# Shaping a minibinder against a bacterial HIT family protein

The target is a bacterial member of the histidine triad (HIT) protein family. The binding site combines a beta strand and its flanking loops with the face of a neighboring helix, offering backbone hydrogen bonds, hydrophobic surface and charged side chains.

Target sequence: MNDFYCEQVIPGKVKVEIIFETDEVMAFYHTDPFWEKHVVIISKAHIDSLSSYPNTAKLNFDFFEAIRLVTKMFEENYGGCRISSNIGSYQSSKHLHWYVHYGARLRAENGERIKM

Starting binder, 91 residues long: SSEDFKKASREEVIDIAKKKLPEIPGKVLKSLERLLKPIKRLSTEAAVTVLRSAQEENPGEMTEEEAEEDLEELEEELKKFLEERRKRAAQ

A model of the two together, with the target as the first chain:
């Protein structure tokens, strides 16, 4: 039931810097990044995680296109990236997302900032 | 909000490409239109990346120098367009 994206981001209660959006997904810069460069791609509909993913053609197309575009941006700007998705006990918000990220980790797994 | 002024619609990106990149090959423009079709709004950086993808789908249509010039021009023209739109909305 904790869904920061449905409750705060999508309705516009928290402003994010949008990279792009489609009918099914949106991509934006993380407001409190875990890595030096950190983009989030989310479904607009509530979906708990990748393990409960509905297999619909439009959502598949939009997510894969979003991942392809954002990873291309990272390759061009930084030379590369990693992608990840948190599932189950690794989620702090129960909402399907992909992280696209580059650079040093800024937060420990417990959420605390790593001293540099 | 101010974030809305920093995003272009796909129609605005296509219009700027047609008007400000008059040497853009027709195949590249068609690829740009197709790649933008699912996207409602996008940042200038995302638009430049989509144009680069359109160029890469059509090898041999442009030299690398011509392609880079079009990317730089699109970036400049989109930034200018969005700033002008912001100023009009503020009046």
């Amino acid at each position: 039931m904790n869904d920061f994206y449905c409750e705060q981001v999508i309705p516009g209660k928290v402003k994010v810097e949008i990279i792009f959006e489609t009918d099914e997904v949106m991509a934006f810069y993380h407001t409190d990044p875990f890595w030096e460069k950190h983009v989030v791609i989310i479904s607009k509909a509530h979906i708990d995680s990748l393990s409960s993913y509905p297999n619909t053609a439009k959502l598949n197309f939009d997510f894969f296109e979003a991942i392809r575009l954002v990873t291309k941006m990272f390759e061009e700007n930084y030379g590369g990236c990693r992608i990840s998705s948190n599932i189950g006990s690794y989620q702090s918000s129960k909402h399907l997302h992909w992280y696209v990220h580059y650079g040093a980790r800024l937060r420990a797994e417990n959420g605390e900032r790593i001293k540099m | 909000s101010s974030e809305d002024f920093k995003k272009a619609s796909r129609e605005e990106v296509i219009d700027i490409a047609k008007k400000k990149l008059p040497e853009i090959p027709g195949k590249v423009l068609k690829s740009l239109e197709r790649l933008l079709k699912p996207i409602k709004r996008l940042s200038t950086e995302a638009a430049v990346t989509v144009l680069r993808s359109a160029q890469e789908e059509n090898p041999g249509e442009m030299t690398e120098e011509e392609a880079e010039e079009d990317l730089e021009e699109l970036e400049e023209e989109l930034k200018k367009f969005l700033e002008e739109r912001r100023k009009r909305a503020a009046q």

At the start, the binder's short strand, Lys40 to Leu42, and the adjoining Ser43 run alongside the target's strand, pairing with the backbone of Ile19 and Glu21. The binder's third helix lies against target Leu69, Lys72, Met73 and Glu76, while its N-terminal loop reaches target Ile18.

Each mutant is made from the working design, meaning the best one so far, and is compared with it. All structures and effects on binding described here are computed, and none has been measured in the laboratory.

## The binder's strand and third helix

L42F is predicted to diminish binding severely. Leu42 sits in the binder's strand and rests against target Phe20, but with phenylalanine in its place the binder cannot be positioned reliably on the target. A plausible inference is that the larger, rigid ring does not fit where the strands meet. Leucine stays.

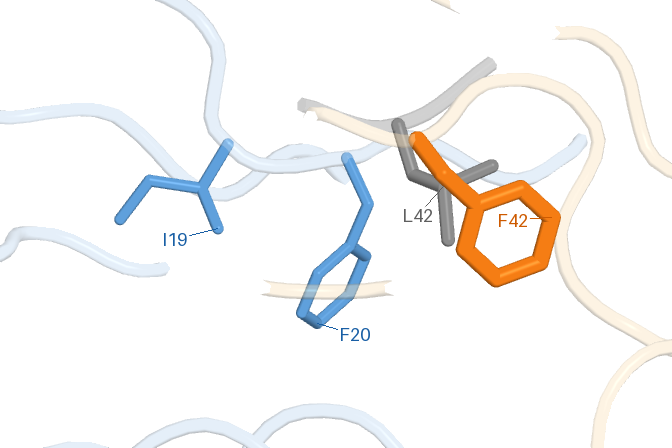
The L42F mutation, with the old side chain in gray, the new one in orange, and target Ile19 and Phe20 in blue. These views use one predicted model apiece and draw its polar contacts as dashes; only those that persist from model to model count as bonds in the text.

T49W comes out far behind in the prediction. Thr49, in the binder's third helix, nestles among target Leu69, Lys72 and Met73 and hydrogen-bonds to Glu76. The mutant yields no trustworthy model of the complex, so its contacts cannot be read. Tryptophan is probably too bulky for this enclosed spot, and threonine is retained.

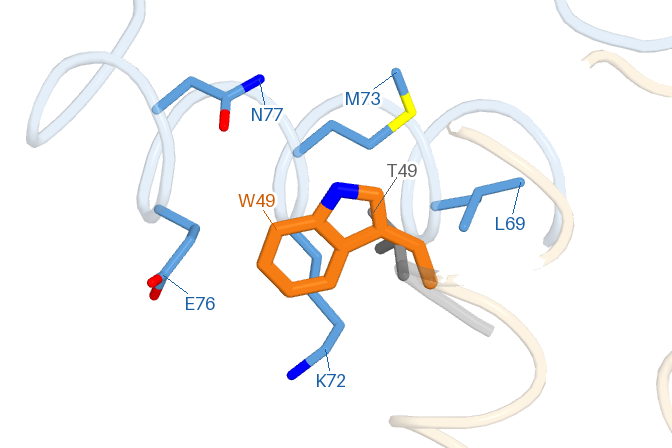
T49W beside target Leu69, Lys72, Met73, Glu76 and Asn77.

## The N-terminal loop and the strand pairing

K7L is predicted to boost binding. In the binder's N-terminal loop, both lysine and leucine lean on target Ile18, but leucine offers a branched, uncharged surface that likely suits this hydrophobic partner better. Elsewhere, binder Arg41 settles against target Glu21, and binder Arg52 loses its contact with target Lys72. Leu7 enters the working design.

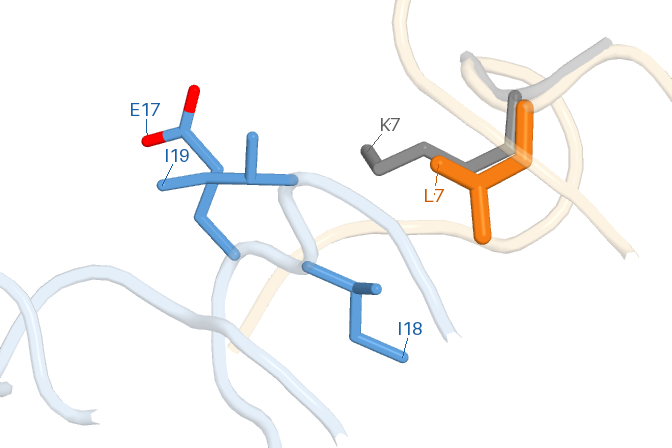
K7L with target Glu17, Ile18 and Ile19.

With S2F, predicted affinity is essentially unchanged. Ser2, near the binder's N-terminus, only grazes target Lys15, and phenylalanine finds no lasting contact. A hydrophobic ring presumably has little to offer without a surface to cover, and the mutation is set aside.

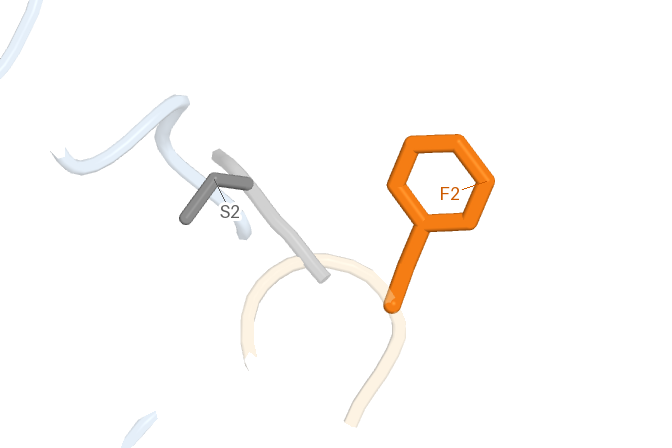
S2F, with the old binder overlaid on the new pose and no target residue near enough to draw.

E3S comes out about level in the prediction. Glu3, in the same binder loop, has no stable partner on the target, whereas serine hydrogen-bonds to the backbone of target Val16. Binder Arg52 also regains contact with target Lys72. An exposed hydrogen bond may do little more than replace one to water. Glu3 remains.

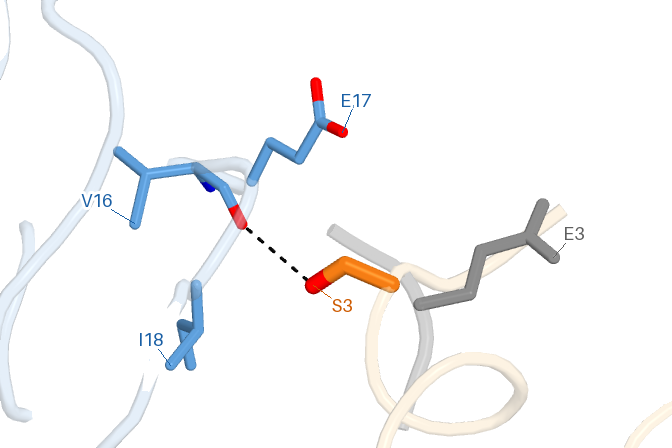
E3S near target Val16, Glu17 and Ile18.

The predicted effect of K40H is neutral. Either residue in the binder's strand pairs with the backbone of target Glu21 and lies against Thr22 and Asp23. Histidine adds hydrogen bonding to the backbone and side chain of Asp23 and relieves the close approach of like charges at target Lys44. Binder Arg52 again meets target Lys72. These apparent gains do not explain the flat result, and Lys40 is kept.

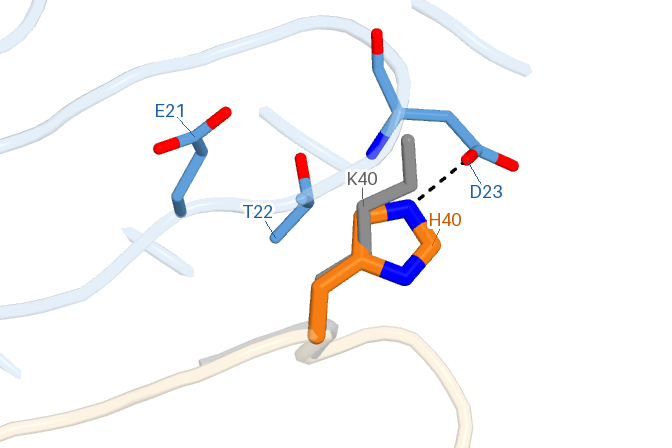
K40H alongside target Glu21, Thr22 and Asp23.

S2H is neither superior nor inferior by the score. The binder loop loses serine's faint touch on target Lys15, and histidine, like phenylalanine before it, makes no consistent contact. The position seems too peripheral for either ring to matter, and it remains serine.

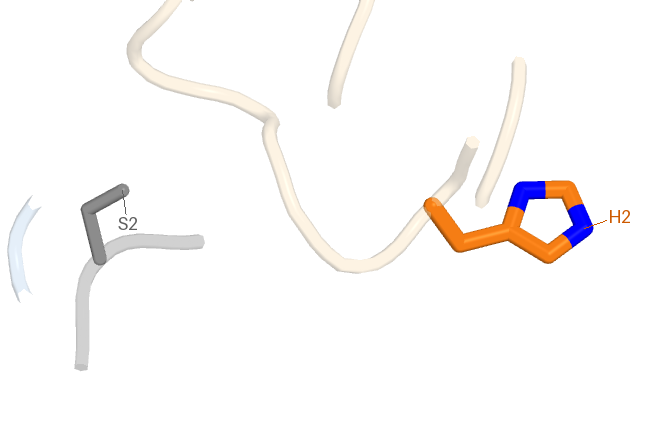
S2H, with the old binder superimposed on the new pose and no target residue within drawing range.

S1V leaves predicted binding about where it was. The binder's first residue goes from having no steady partner to brushing target Lys15. So slight a contact at a chain end probably buries little of the valine, and the mutation is not carried forward.

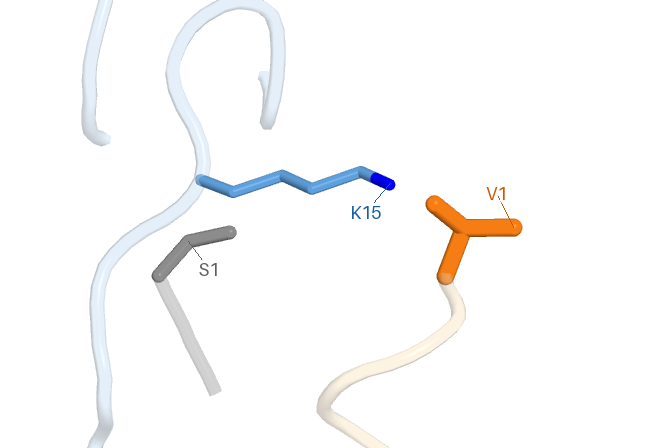
S1V near target Lys15, with the old binder overlaid on the new pose.

With S43N, predicted affinity increases. This loop residue follows the binder's strand, and both serine and asparagine rest against target Ile19 and hydrogen-bond to it, backbone to backbone. Asparagine might favor the local backbone shape, but the unchanged contacts do not reveal the cause. Asn43 joins Leu7 in the working design.

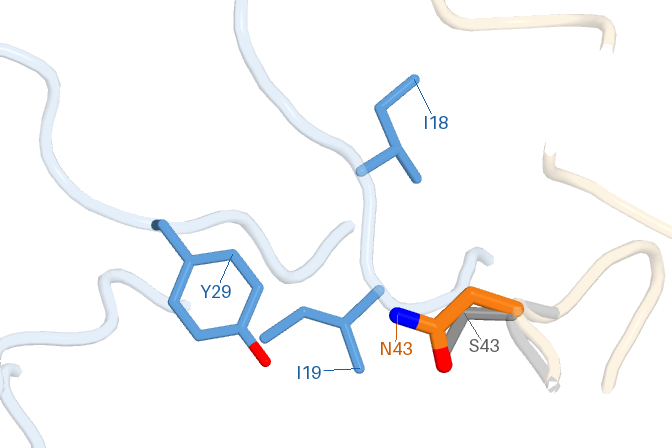
S43N with target Ile18, Ile19 and Tyr29.

K6Y comes out ahead in the prediction. Lys6, in the binder's N-terminal loop, has no persistent contact with the target. Tyrosine lies against target Glu17 and Ile18 and hydrogen-bonds to the backbone of Val16 and Ile18, although binder Lys40 gives up its packing against target Glu21. A ring that covers surface while presenting a polar tip plausibly helps fasten the two loops together. The working design now includes Tyr6.

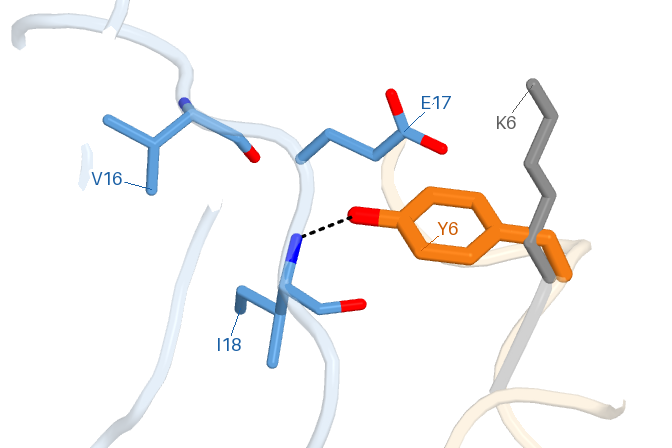
K6Y beside target Val16, Glu17 and Ile18.

## Along the target's helix

R52Y is inferior by the score. From the binder's third helix, Arg52 lies against target Lys72 and Glu76 and forms a salt bridge with the glutamate. Tyrosine touches the same residues but has no positive charge to pair with Glu76. The lost salt bridge is the likeliest cause of the decline, and arginine stays.

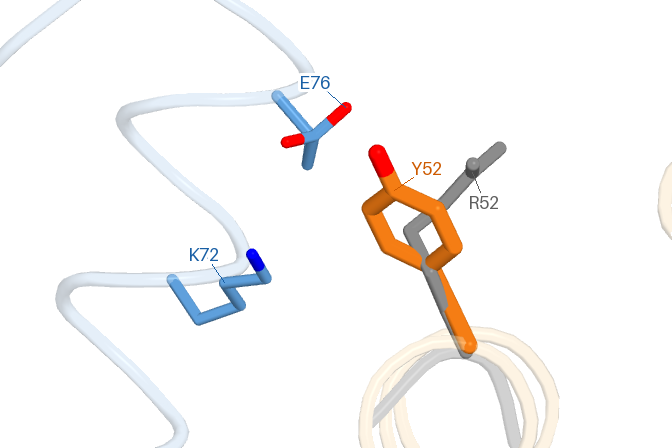
R52Y facing target Lys72 and Glu76.

P38N has no appreciable effect on predicted binding. In the loop leading into the binder's strand, proline and asparagine each sit against target Phe61. This suggests that the contact does not depend on proline's rigid, nonpolar ring. The working design keeps Pro38.

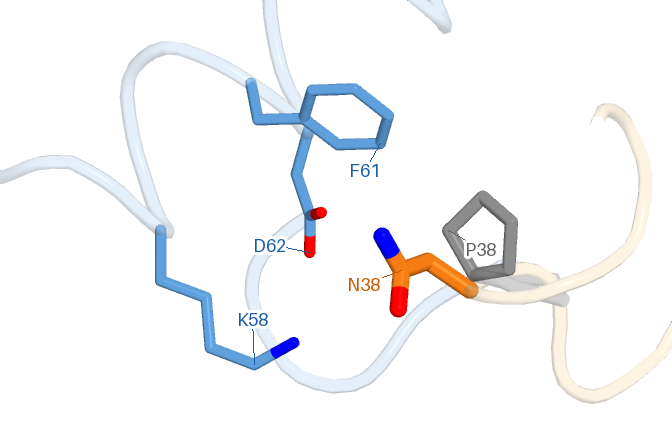
P38N near target Lys58, Phe61 and Asp62.

S53Y roughly ties with the working design in the prediction. Ser53, in the binder's third helix, contacts target Lys72. Tyrosine extends that contact to Arg68 and Leu69 and hydrogen-bonds to the backbone of Arg68. There appears to be room for a ring here, though the contacts leave it unclear why the broader footprint brings no gain. Serine is retained.

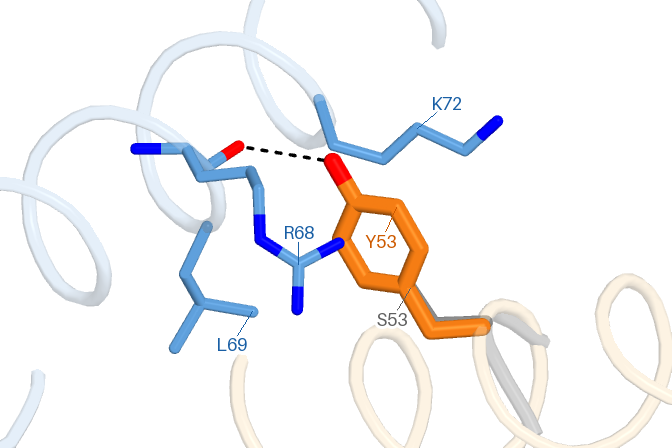
S53Y with target Arg68, Leu69 and Lys72.

For L35N, the predicted effect is negligible. Leu35, in the binder's second helix, just skims target Glu65 and Arg68, and asparagine keeps only a light touch on Arg68. With so little contact at stake, switching from a nonpolar to a polar side chain seems to matter little. Leu35 stays.

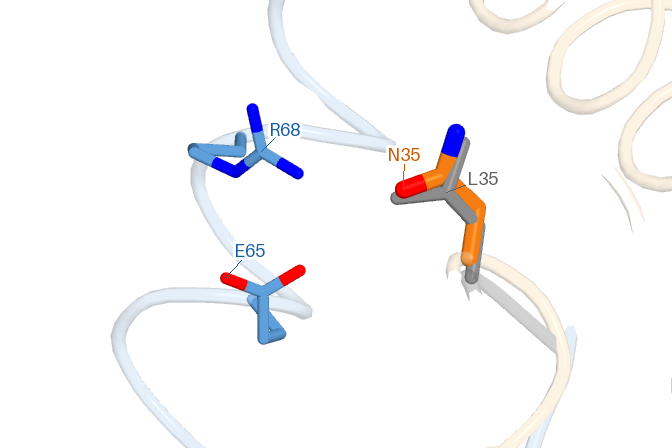
L35N opposite target Glu65 and Arg68.

## Where the N-terminal loop meets the target's loop

Predicted affinity holds steady with E3D. In the current working design, Glu3 of the binder loop rests against target Lys15. Aspartate keeps the negative charge but, being shorter, scarcely reaches the lysine. That packing appears to contribute little, and the mutation is not adopted.

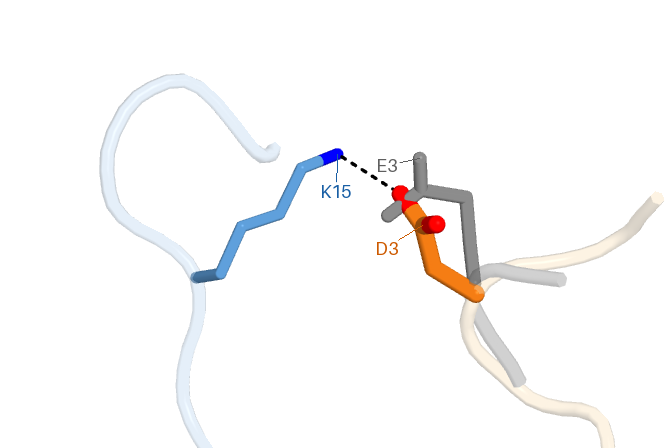
E3D next to target Lys15.

E3A is on a par with the working design by the score. Alanine likewise reduces the contact with target Lys15 to a graze, and it removes the charge as well. Together with the serine and aspartate mutants, this implies that neither length nor charge is important at binder position 3, which remains glutamate.

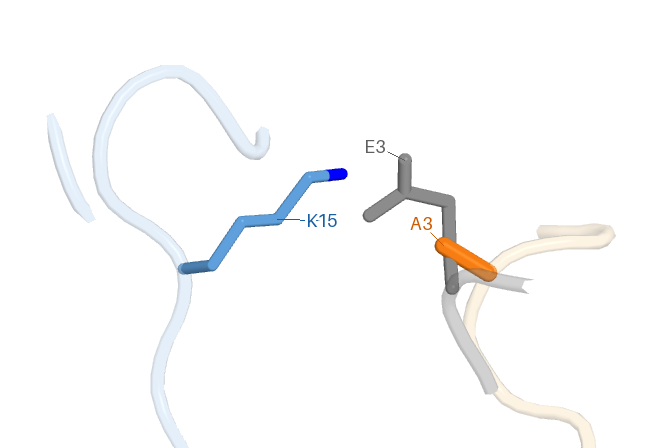
E3A next to target Lys15.

The predicted effect of Y6F is negative. Tyr6 in the binder loop hydrogen-bonds to the backbone of target Val16 and Ile18 and lies against Glu17 and Ile18. Phenylalanine lacks only the hydroxyl, yet it keeps no stable contact at all. Since lysine also fails to engage here, the likely lesson is that the hydroxyl, placed by the rigid ring, anchors the side chain so that the ring can pack. Tyr6 is kept.

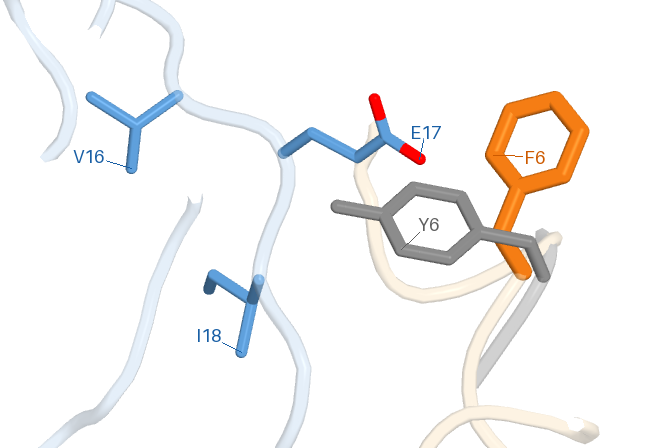
Y6F beside target Val16, Glu17 and Ile18.

## The interface as a whole

The best design overall is K6Y/K7L/S43N. It comes out far ahead of the starting binder in the prediction, and its interface is modeled with confidence.

Final sequence: SSEDFYLASREEVIDIAKKKLPEIPGKVLKSLERLLKPIKRLNTEAAVTVLRSAQEENPGEMTEEEAEEDLEELEEELKKFLEERRKRAAQ

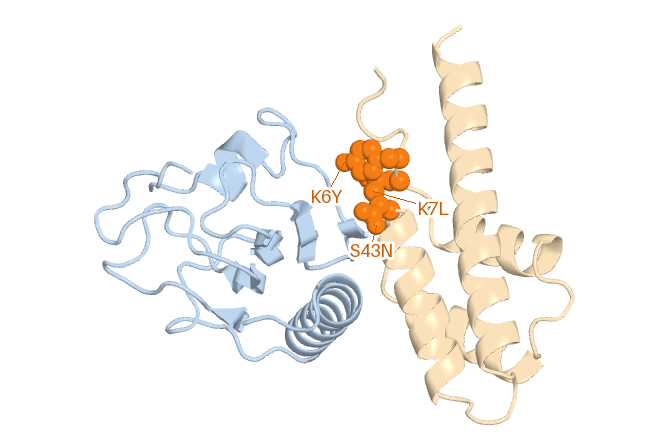
The final complex, with the target in pale blue, the binder in pale orange and the K6Y/K7L/S43N side chains as orange spheres.

The predictions favor a binder that pairs with the target's strand and grips the surface on either side. In the models, binder Lys40, Arg41 and Asn43 supply backbone hydrogen bonds to target Glu21 and Ile19, and Arg41 adds a salt bridge to Glu21. Leucine is preferred to phenylalanine at position 42, against target Phe20, and asparagine is preferred to serine at position 43.

Against the target's helix, the predictions favor a compact side chain such as threonine at binder position 49 and a positive one, arginine, at position 52 opposite target Glu76. Binder Glu45 hydrogen-bonds to target Tyr29 and Asn77, binder Val50 meets target Leu69, and binder Glu56 forms a salt bridge with target Lys72, though no mutant tests their importance. At the target's loop around Ile18, the preferred partners are tyrosine at position 6, with its hydroxyl, and a hydrophobic leucine at position 7.

The changes to avoid, by these predictions, are bulky rings at binder positions 42 and 49, trading the charge at 52 for a ring, and removing the hydroxyl at 6. Positions 1, 2, 3, 35, 38, 40 and 53 tolerate the substitutions tried but gain nothing from them, so added contacts alone are no assurance of better predicted binding.